Researcher: What is the target?

Modeller: It is a four-helix bundle protein from Saprospirales, possibly one domain of a larger protein. The site is a helical surface with adjoining loops, mixing acidic and hydrophobic side chains. All structures and outcomes here are computational predictions, not assay results.

Researcher: The target sequence is: MNPDSIERLKNRFKIWAVETIKFARNLPRDEEYMILRKQMIRSASGGAANYRAACRSKSDRDFINKLKIVEEEIDETMFWIEMIDMLRDEERYKNESVYREANELLSITIASIITTRKRLARLPS

The starting nanobody is: EVQLVESGGGLVQAGGSLRLSCAASGSIANAKFVGWYRQAPGKQRVVVASILDGGTAIYSNSVKGRFTISRDNAKNTVYLQMNSLKPEDTAVYYCWLYRKASGSYWGQGTQVTVSS

Folding the sequences together gives this model.
């Protein structure tokens, strides 16, 4: 990925984390939602921070390991949103733009892992 | 890999009680989530009760005050005590566990039928 694409994707993760924090702030004030708010903020912020760390990786193997952490943080954020929907028997939170963006960033992260693994498999021996 | 096996379902009269058990083949101590879904025929799955890491229990509004979730980490077992059962509680009940890095695991389900 070229340097401009890397910077755009770093910003995209950062914007997604900020929008997820804003989404979490607008959840109902009931105790169960406040607990889930904390979990979502932690996982979304972790996703963005770990993607930034992945971009400074020392090797393709290090890059893959860091991207696996990003994948976990995105998946966890999506899990909390899904749990909110299932707890209230509502689908409105799944349709929020932060859930859709998370799903896109997850796909990009998985694709990057696959591409990097293919590059490692082609190393001269 | 964790396997989950539910038990304790059955037929009960309205107003009655049942206790569901979910035995896990591995440790549940570090799960981000352990809990119970239910799915009635033609309906989507809904969470009825859960325990998060840190020990906080969360209940859906439809079961608050009637259902109690608990767990025994030494036995790797999750329980759902269901009191004051209503016909609308009729569903297949699934145990669910979510682990960071491993994802979700769930069992085969146990049928609960509440007759009026």

Numbering runs sequentially along each chain, not by an antibody scheme. What does L52K do in the binder's CDR2?

Modeller: Leu52 rests against the target's Trp80. The variant ranks far worse, with no reliable binding pose. A charged lysine is probably a poor partner for that aromatic ring.

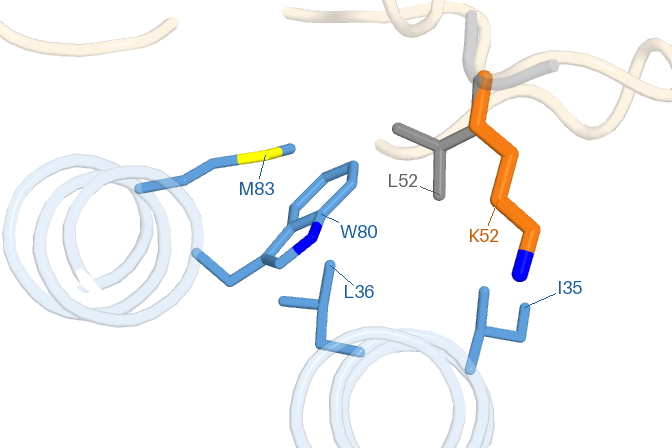
L52K overlaid on the parent's pose, with the old side chain gray, the new one orange, and the target's Ile35, Leu36, Trp80 and Met83 blue. Throughout, dashed lines are the polar contacts of just the one model drawn; the description keeps to bonds found in a majority of the models.

Researcher: What about K32D/F33Y/S50Y?

Modeller: Lys32 forms a salt bridge with the target's Glu76, though it lies near the like-charged Arg42. Phe33 covers the target's Phe79 and Met83, and Ser50 grazes Met83. Predicted binding is far weaker, and the placement is uncertain. Aspartate may repel Glu76, or the tyrosines may crowd the interface.

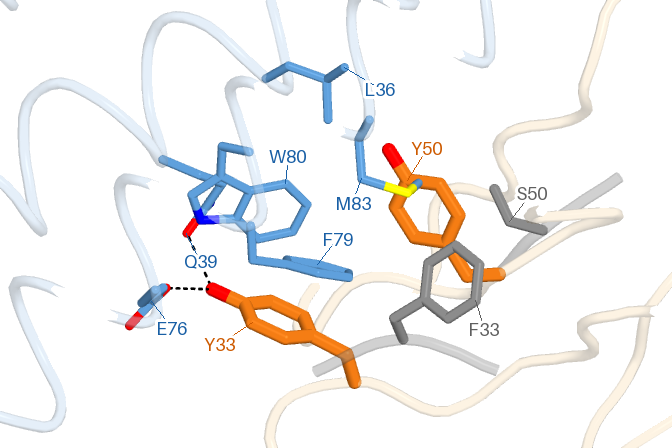
F33Y and S50Y near the target's Phe79, Trp80 and Met83.

Researcher: And S50Y/D53S/Y98I?

Modeller: Ser50 and Asp53 lightly touch the target's Met83 and Gln39, respectively. Tyr98, in CDR3, hydrogen-bonds to the target's Asp75 and lies against Phe79. This ranks far worse, without a credible pose. Isoleucine cannot make that hydrogen bond, but the other mutations may contribute.

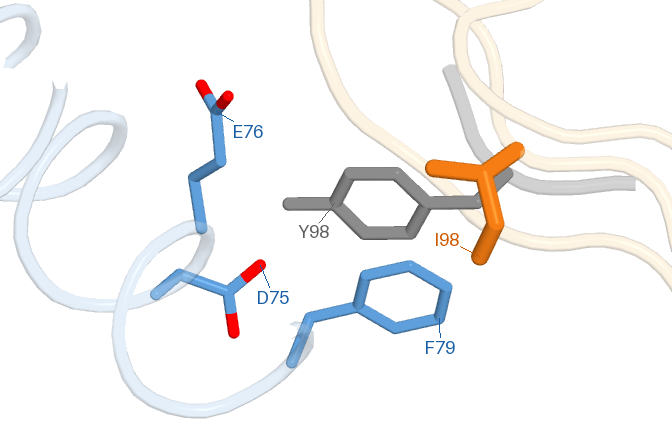
Y98I overlaid on the parent's pose, beside the target's Asp75, Glu76 and Phe79.

Researcher: How does S104T fare?

Modeller: Ser104, in CDR3, has no consistent target contact. The mutation is expected to enhance affinity, and this variant becomes the parent. Threonine just reaches the target's Phe79. Its extra methyl may help, though so light a contact explains little.

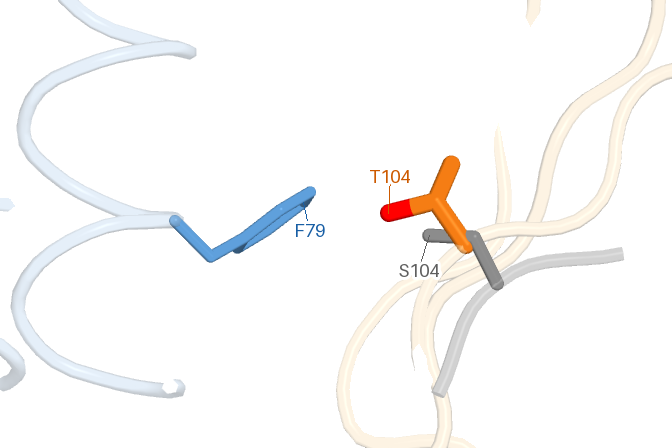
S104T beside the target's Phe79.

Researcher: What happens with K100R/A101G in that loop?

Modeller: Both old residues touch the target's Glu72, and Lys100 forms salt bridges with Glu73 and Glu76. Predicted binding is stronger, so both mutations are kept. Arg100 pairs with all three glutamates, despite the target's nearby Arg42, while Gly101 only brushes Glu72. The binder's Lys32 gains contacts with Gln39 and Trp80, and its Arg45 with Met86. Arginine's broad charged group plausibly suits the acidic cluster, though glycine may share the credit.

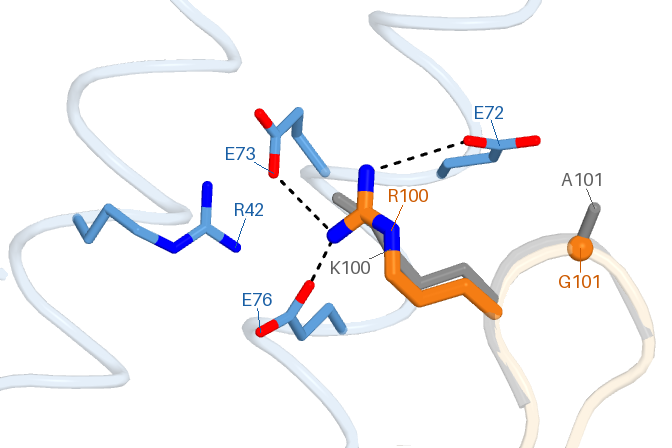
K100R and A101G with the target's Arg42, Glu72, Glu73 and Glu76.

Researcher: What about F33V in CDR1?

Modeller: Phe33 lies against the target's Phe79 and Met83. The variant is predicted to bind more tightly and becomes the parent. Valine keeps Phe79 and trades Met83 for Trp80, while the binder's Arg45 loses Met86. A compact hydrophobic side chain seems to fit these rings better.

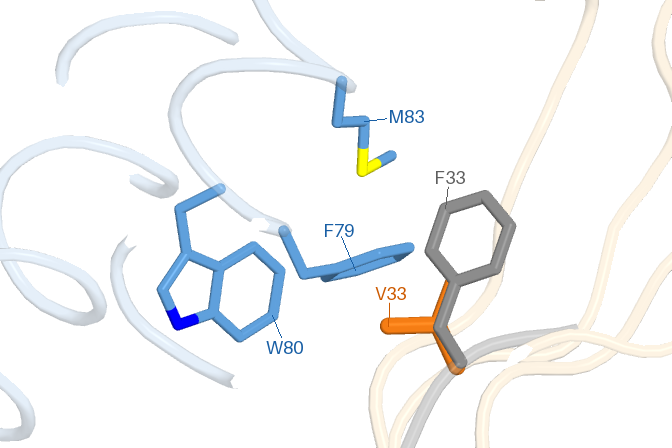
F33V with the target's Phe79, Trp80 and Met83.

Researcher: And nearby N30S?

Modeller: Asn30 makes no lasting contact with the target. The mutation is predicted to be tolerated, with little change, and is not kept. Serine makes none either, which probably explains the indifference.

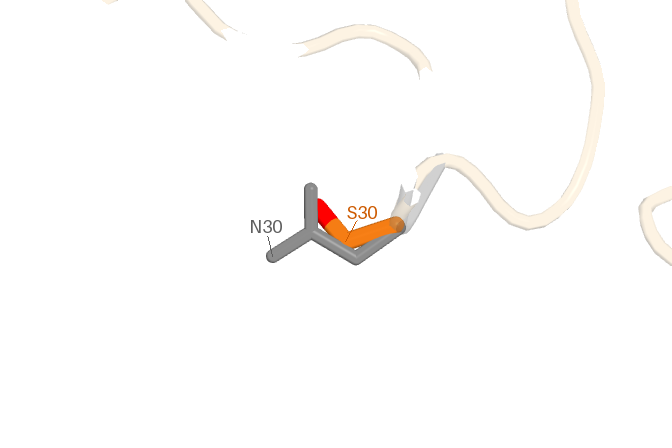
N30S, with no target residue close enough to draw.

Researcher: How about L52I/G101Y/T104D?

Modeller: Leu52 now contacts the target's Gln39 and Trp80, while Gly101 skims Glu72 and Thr104 skims Phe79. The combination is predicted to be severely damaging, and no dependable pose emerges. Altered branching at 52, bulk at 101 or negative charge near an acidic surface could each be responsible.

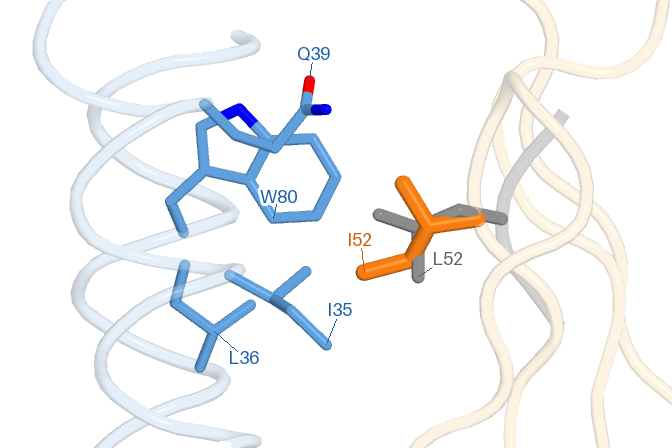
L52I with the target's Ile35, Leu36, Gln39 and Trp80.

Researcher: What does Y98G do?

Modeller: Tyr98 hydrogen-bonds to the target's Asp75 and the backbone of Glu76, and leans against Glu76 and Phe79. Predicted binding is much weaker, with no well-defined pose. Glycine removes both ring and hydroxyl, suggesting that this tyrosine anchors the interface.

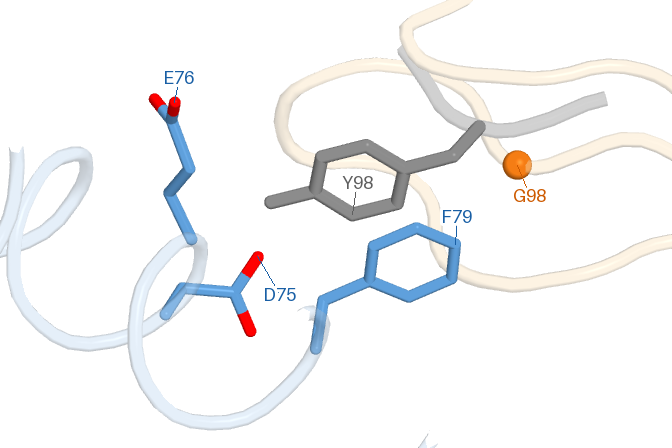
Y98G with the target's Asp75, Glu76 and Phe79.

Researcher: And V33F/V34I/R100K?

Modeller: Val33 contacts the target's Phe79 and Trp80, Val34 has no regular partner, and Arg100 bridges the glutamate cluster. The variant ranks far worse. Phe33 swaps Trp80 for Met83, Lys100 loses the Glu72 salt bridge, and Ile34 adds no contact. The two reversions probably undo earlier gains, though their shares are unknown.

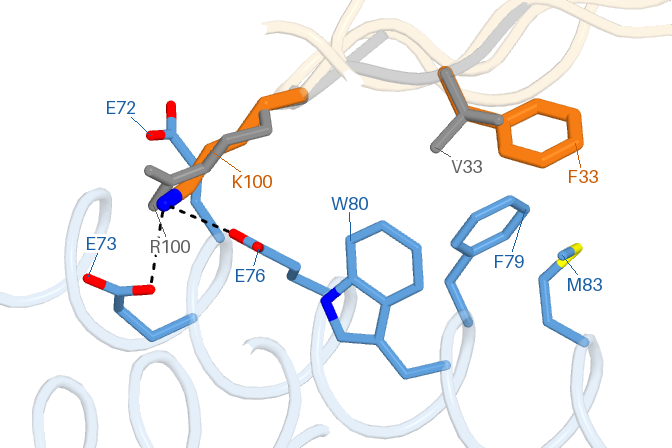
R100K and V33F with the target's Glu72, Glu73, Glu76, Phe79, Trp80 and Met83.

Researcher: What of T56S in CDR2?

Modeller: Thr56 sits against the target's Ile35. The variant ranks about the same, so the parent stays. Serine keeps that contact, and the binder's Ile58 picks up Leu87. Threonine's methyl appears dispensable.

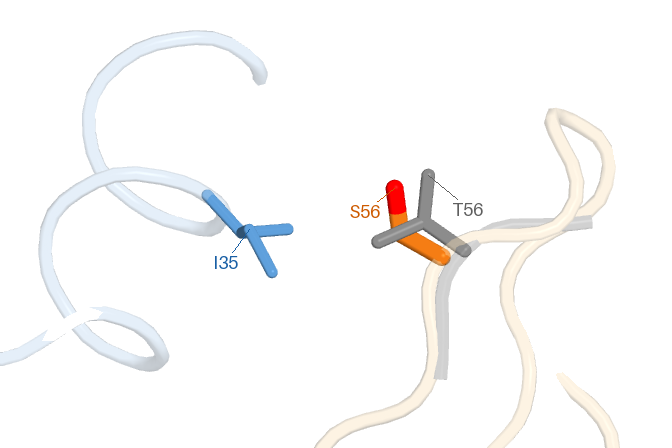
T56S beside the target's Ile35.

Researcher: And R100Y?

Modeller: Arg100 forms salt bridges with the target's Glu72, Glu73 and Glu76. The mutation is expected to reduce affinity sharply. Tyrosine touches Glu72 and hydrogen-bonds to Glu76, but is neutral. Contact alone apparently cannot replace positive charge here.

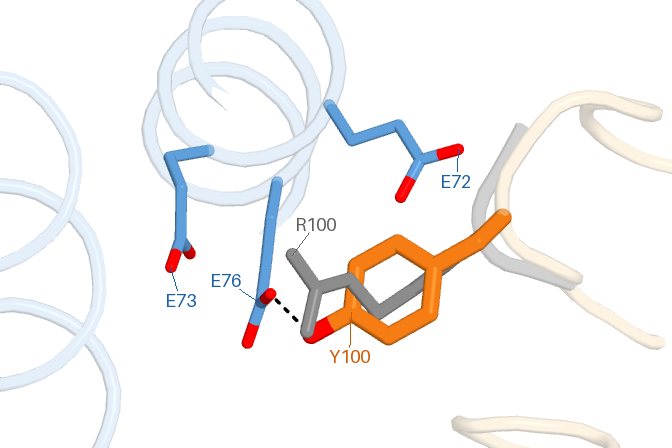
R100Y with the target's Glu72, Glu73 and Glu76.

Researcher: How does T56Y/Y98L/R100K compare?

Modeller: Thr56 meets the target's Ile35, Tyr98 holds Asp75, Glu76 and Phe79, and Arg100 engages the glutamates. This is predicted to bind far more weakly. The pose shifts: Tyr56 adds Glu32, but Leu98 retains only Glu76, and Lys100 merely grazes Glu72. The binder's Tyr37 moves from Met86 to Phe79 and Glu82, and its Val47 loses a backbone hydrogen bond to Met86. The new contacts probably cannot offset the lost polar ones.

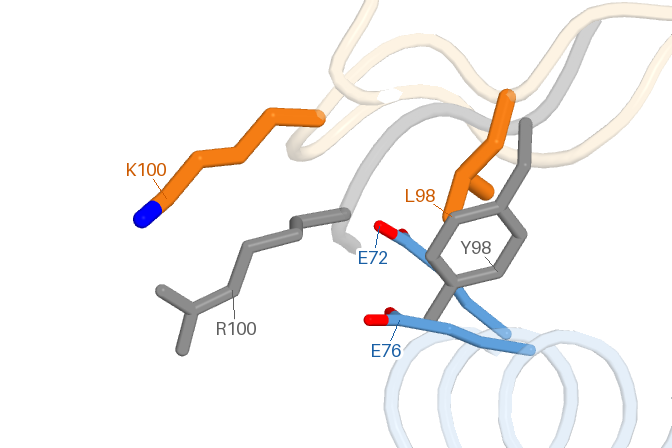
Y98L and R100K near the target's Glu72 and Glu76, with the parent overlaid on the new pose.

Researcher: What about A57L/W96V/R99F?

Modeller: Ala57 brushes the target's Ile35, Trp96 lies against Phe79 and Met83, and Arg99 has no stable contact. The set is predicted to be advantageous and is carried forward. Leu57 still only brushes Ile35, and neither Val96 nor Phe99 holds the target. In the binder's framework, Lys43 gains a salt bridge to Asp89, and Gln44 a hydrogen bond to the backbone of Asp85. The binder's Ile58 loses Glu32. The benefit may be indirect, and no single mutation can be credited.

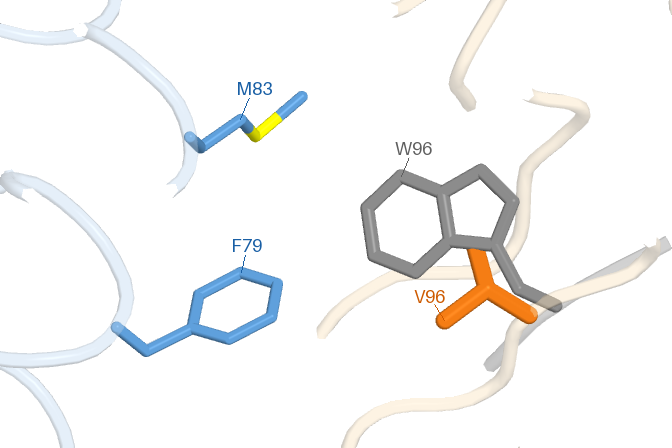
W96V with the target's Phe79 and Met83.

Researcher: And S50P/R100K/G103I?

Modeller: Ser50 skims the target's Met83, Arg100 bridges the glutamates, and Gly103 has no steady partner. The variant ranks much worse. Pro50 settles against Met83 and the binder's Ser102 hydrogen-bonds to Asp75, but Ile103 adds no contact. Lys100 makes no salt bridges, and the binder's Lys43 loses Asp89. Weaker charge pairing is a likely cause, although backbone strain could contribute.

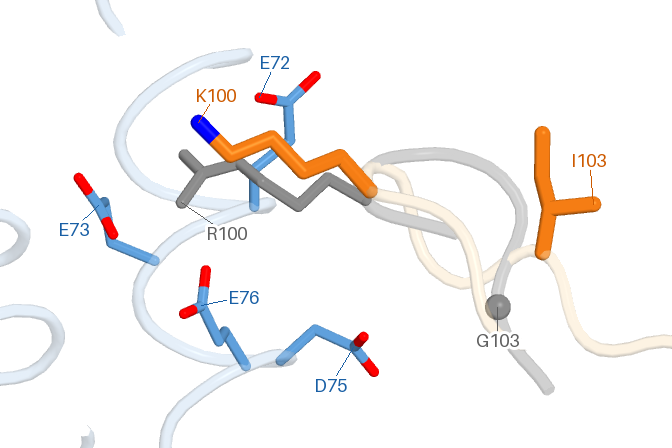
R100K and G103I with the target's Glu72, Glu73, Asp75 and Glu76.

Researcher: What does Y98R/R100Y do?

Modeller: Tyr98 contacts the target's Asp75, Glu76 and Phe79, while Arg100 pairs with Glu72, Glu73 and Glu76. Predicted binding is far weaker, and the pose is unresolved. The swap preserves composition, so the placement of ring and charge seems to matter.

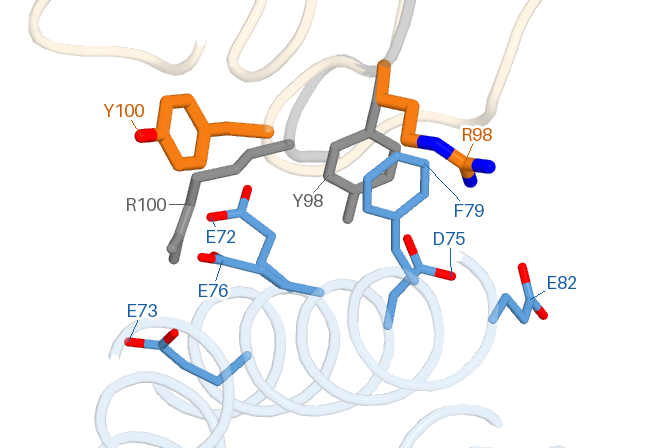
Y98R and R100Y overlaid on the parent's pose, near the target's Glu72, Glu73, Asp75, Glu76 and Phe79.

Researcher: Which design is best overall?

Modeller: The one carrying F33V/A57L/W96V/R99F/K100R/A101G/S104T. It ranks far better than the start, and its interface is predicted with confidence.

Its sequence is: EVQLVESGGGLVQAGGSLRLSCAASGSIANAKVVGWYRQAPGKQRVVVASILDGGTLIYSNSVKGRFTISRDNAKNTVYLQMNSLKPEDTAVYYCVLYFRGSGTYWGQGTQVTVSS

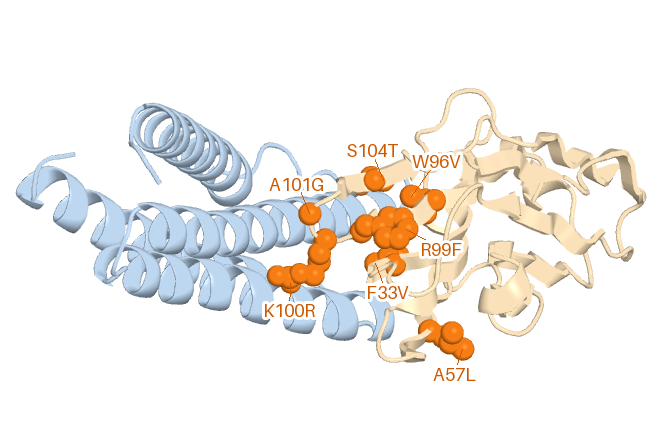
The final complex, with the target pale blue, the binder pale orange, and side chains that differ from the start as orange spheres.

Researcher: So what does this target want from a binder?

Modeller: The predictions favor positive charge at binder position 100, apparently best as arginine, facing the target's Glu72, Glu73 and Glu76. They favor tyrosine at 98, combining a hydrogen bond to Asp75 with a ring against Phe79. The target's Phe79 and Trp80 suit compact valine at 33, and Trp80 suits leucine at 52.

Supporting modelled contacts, not tested individually, come from the binder's Lys32, Lys43 and Lys64, which pair with the target's Glu76, Asp89 and Glu31. The binder's Tyr37, Val46 and Val47 surround the target's Met86. Binder positions 30 and 56 accept serine.

The predictions argue against lysine at 52, removing Tyr98 or putting neutral tyrosine at 100. Acidic residues at 32 or 104 and replacements for Ser50 also warrant caution, though they appear only in combinations.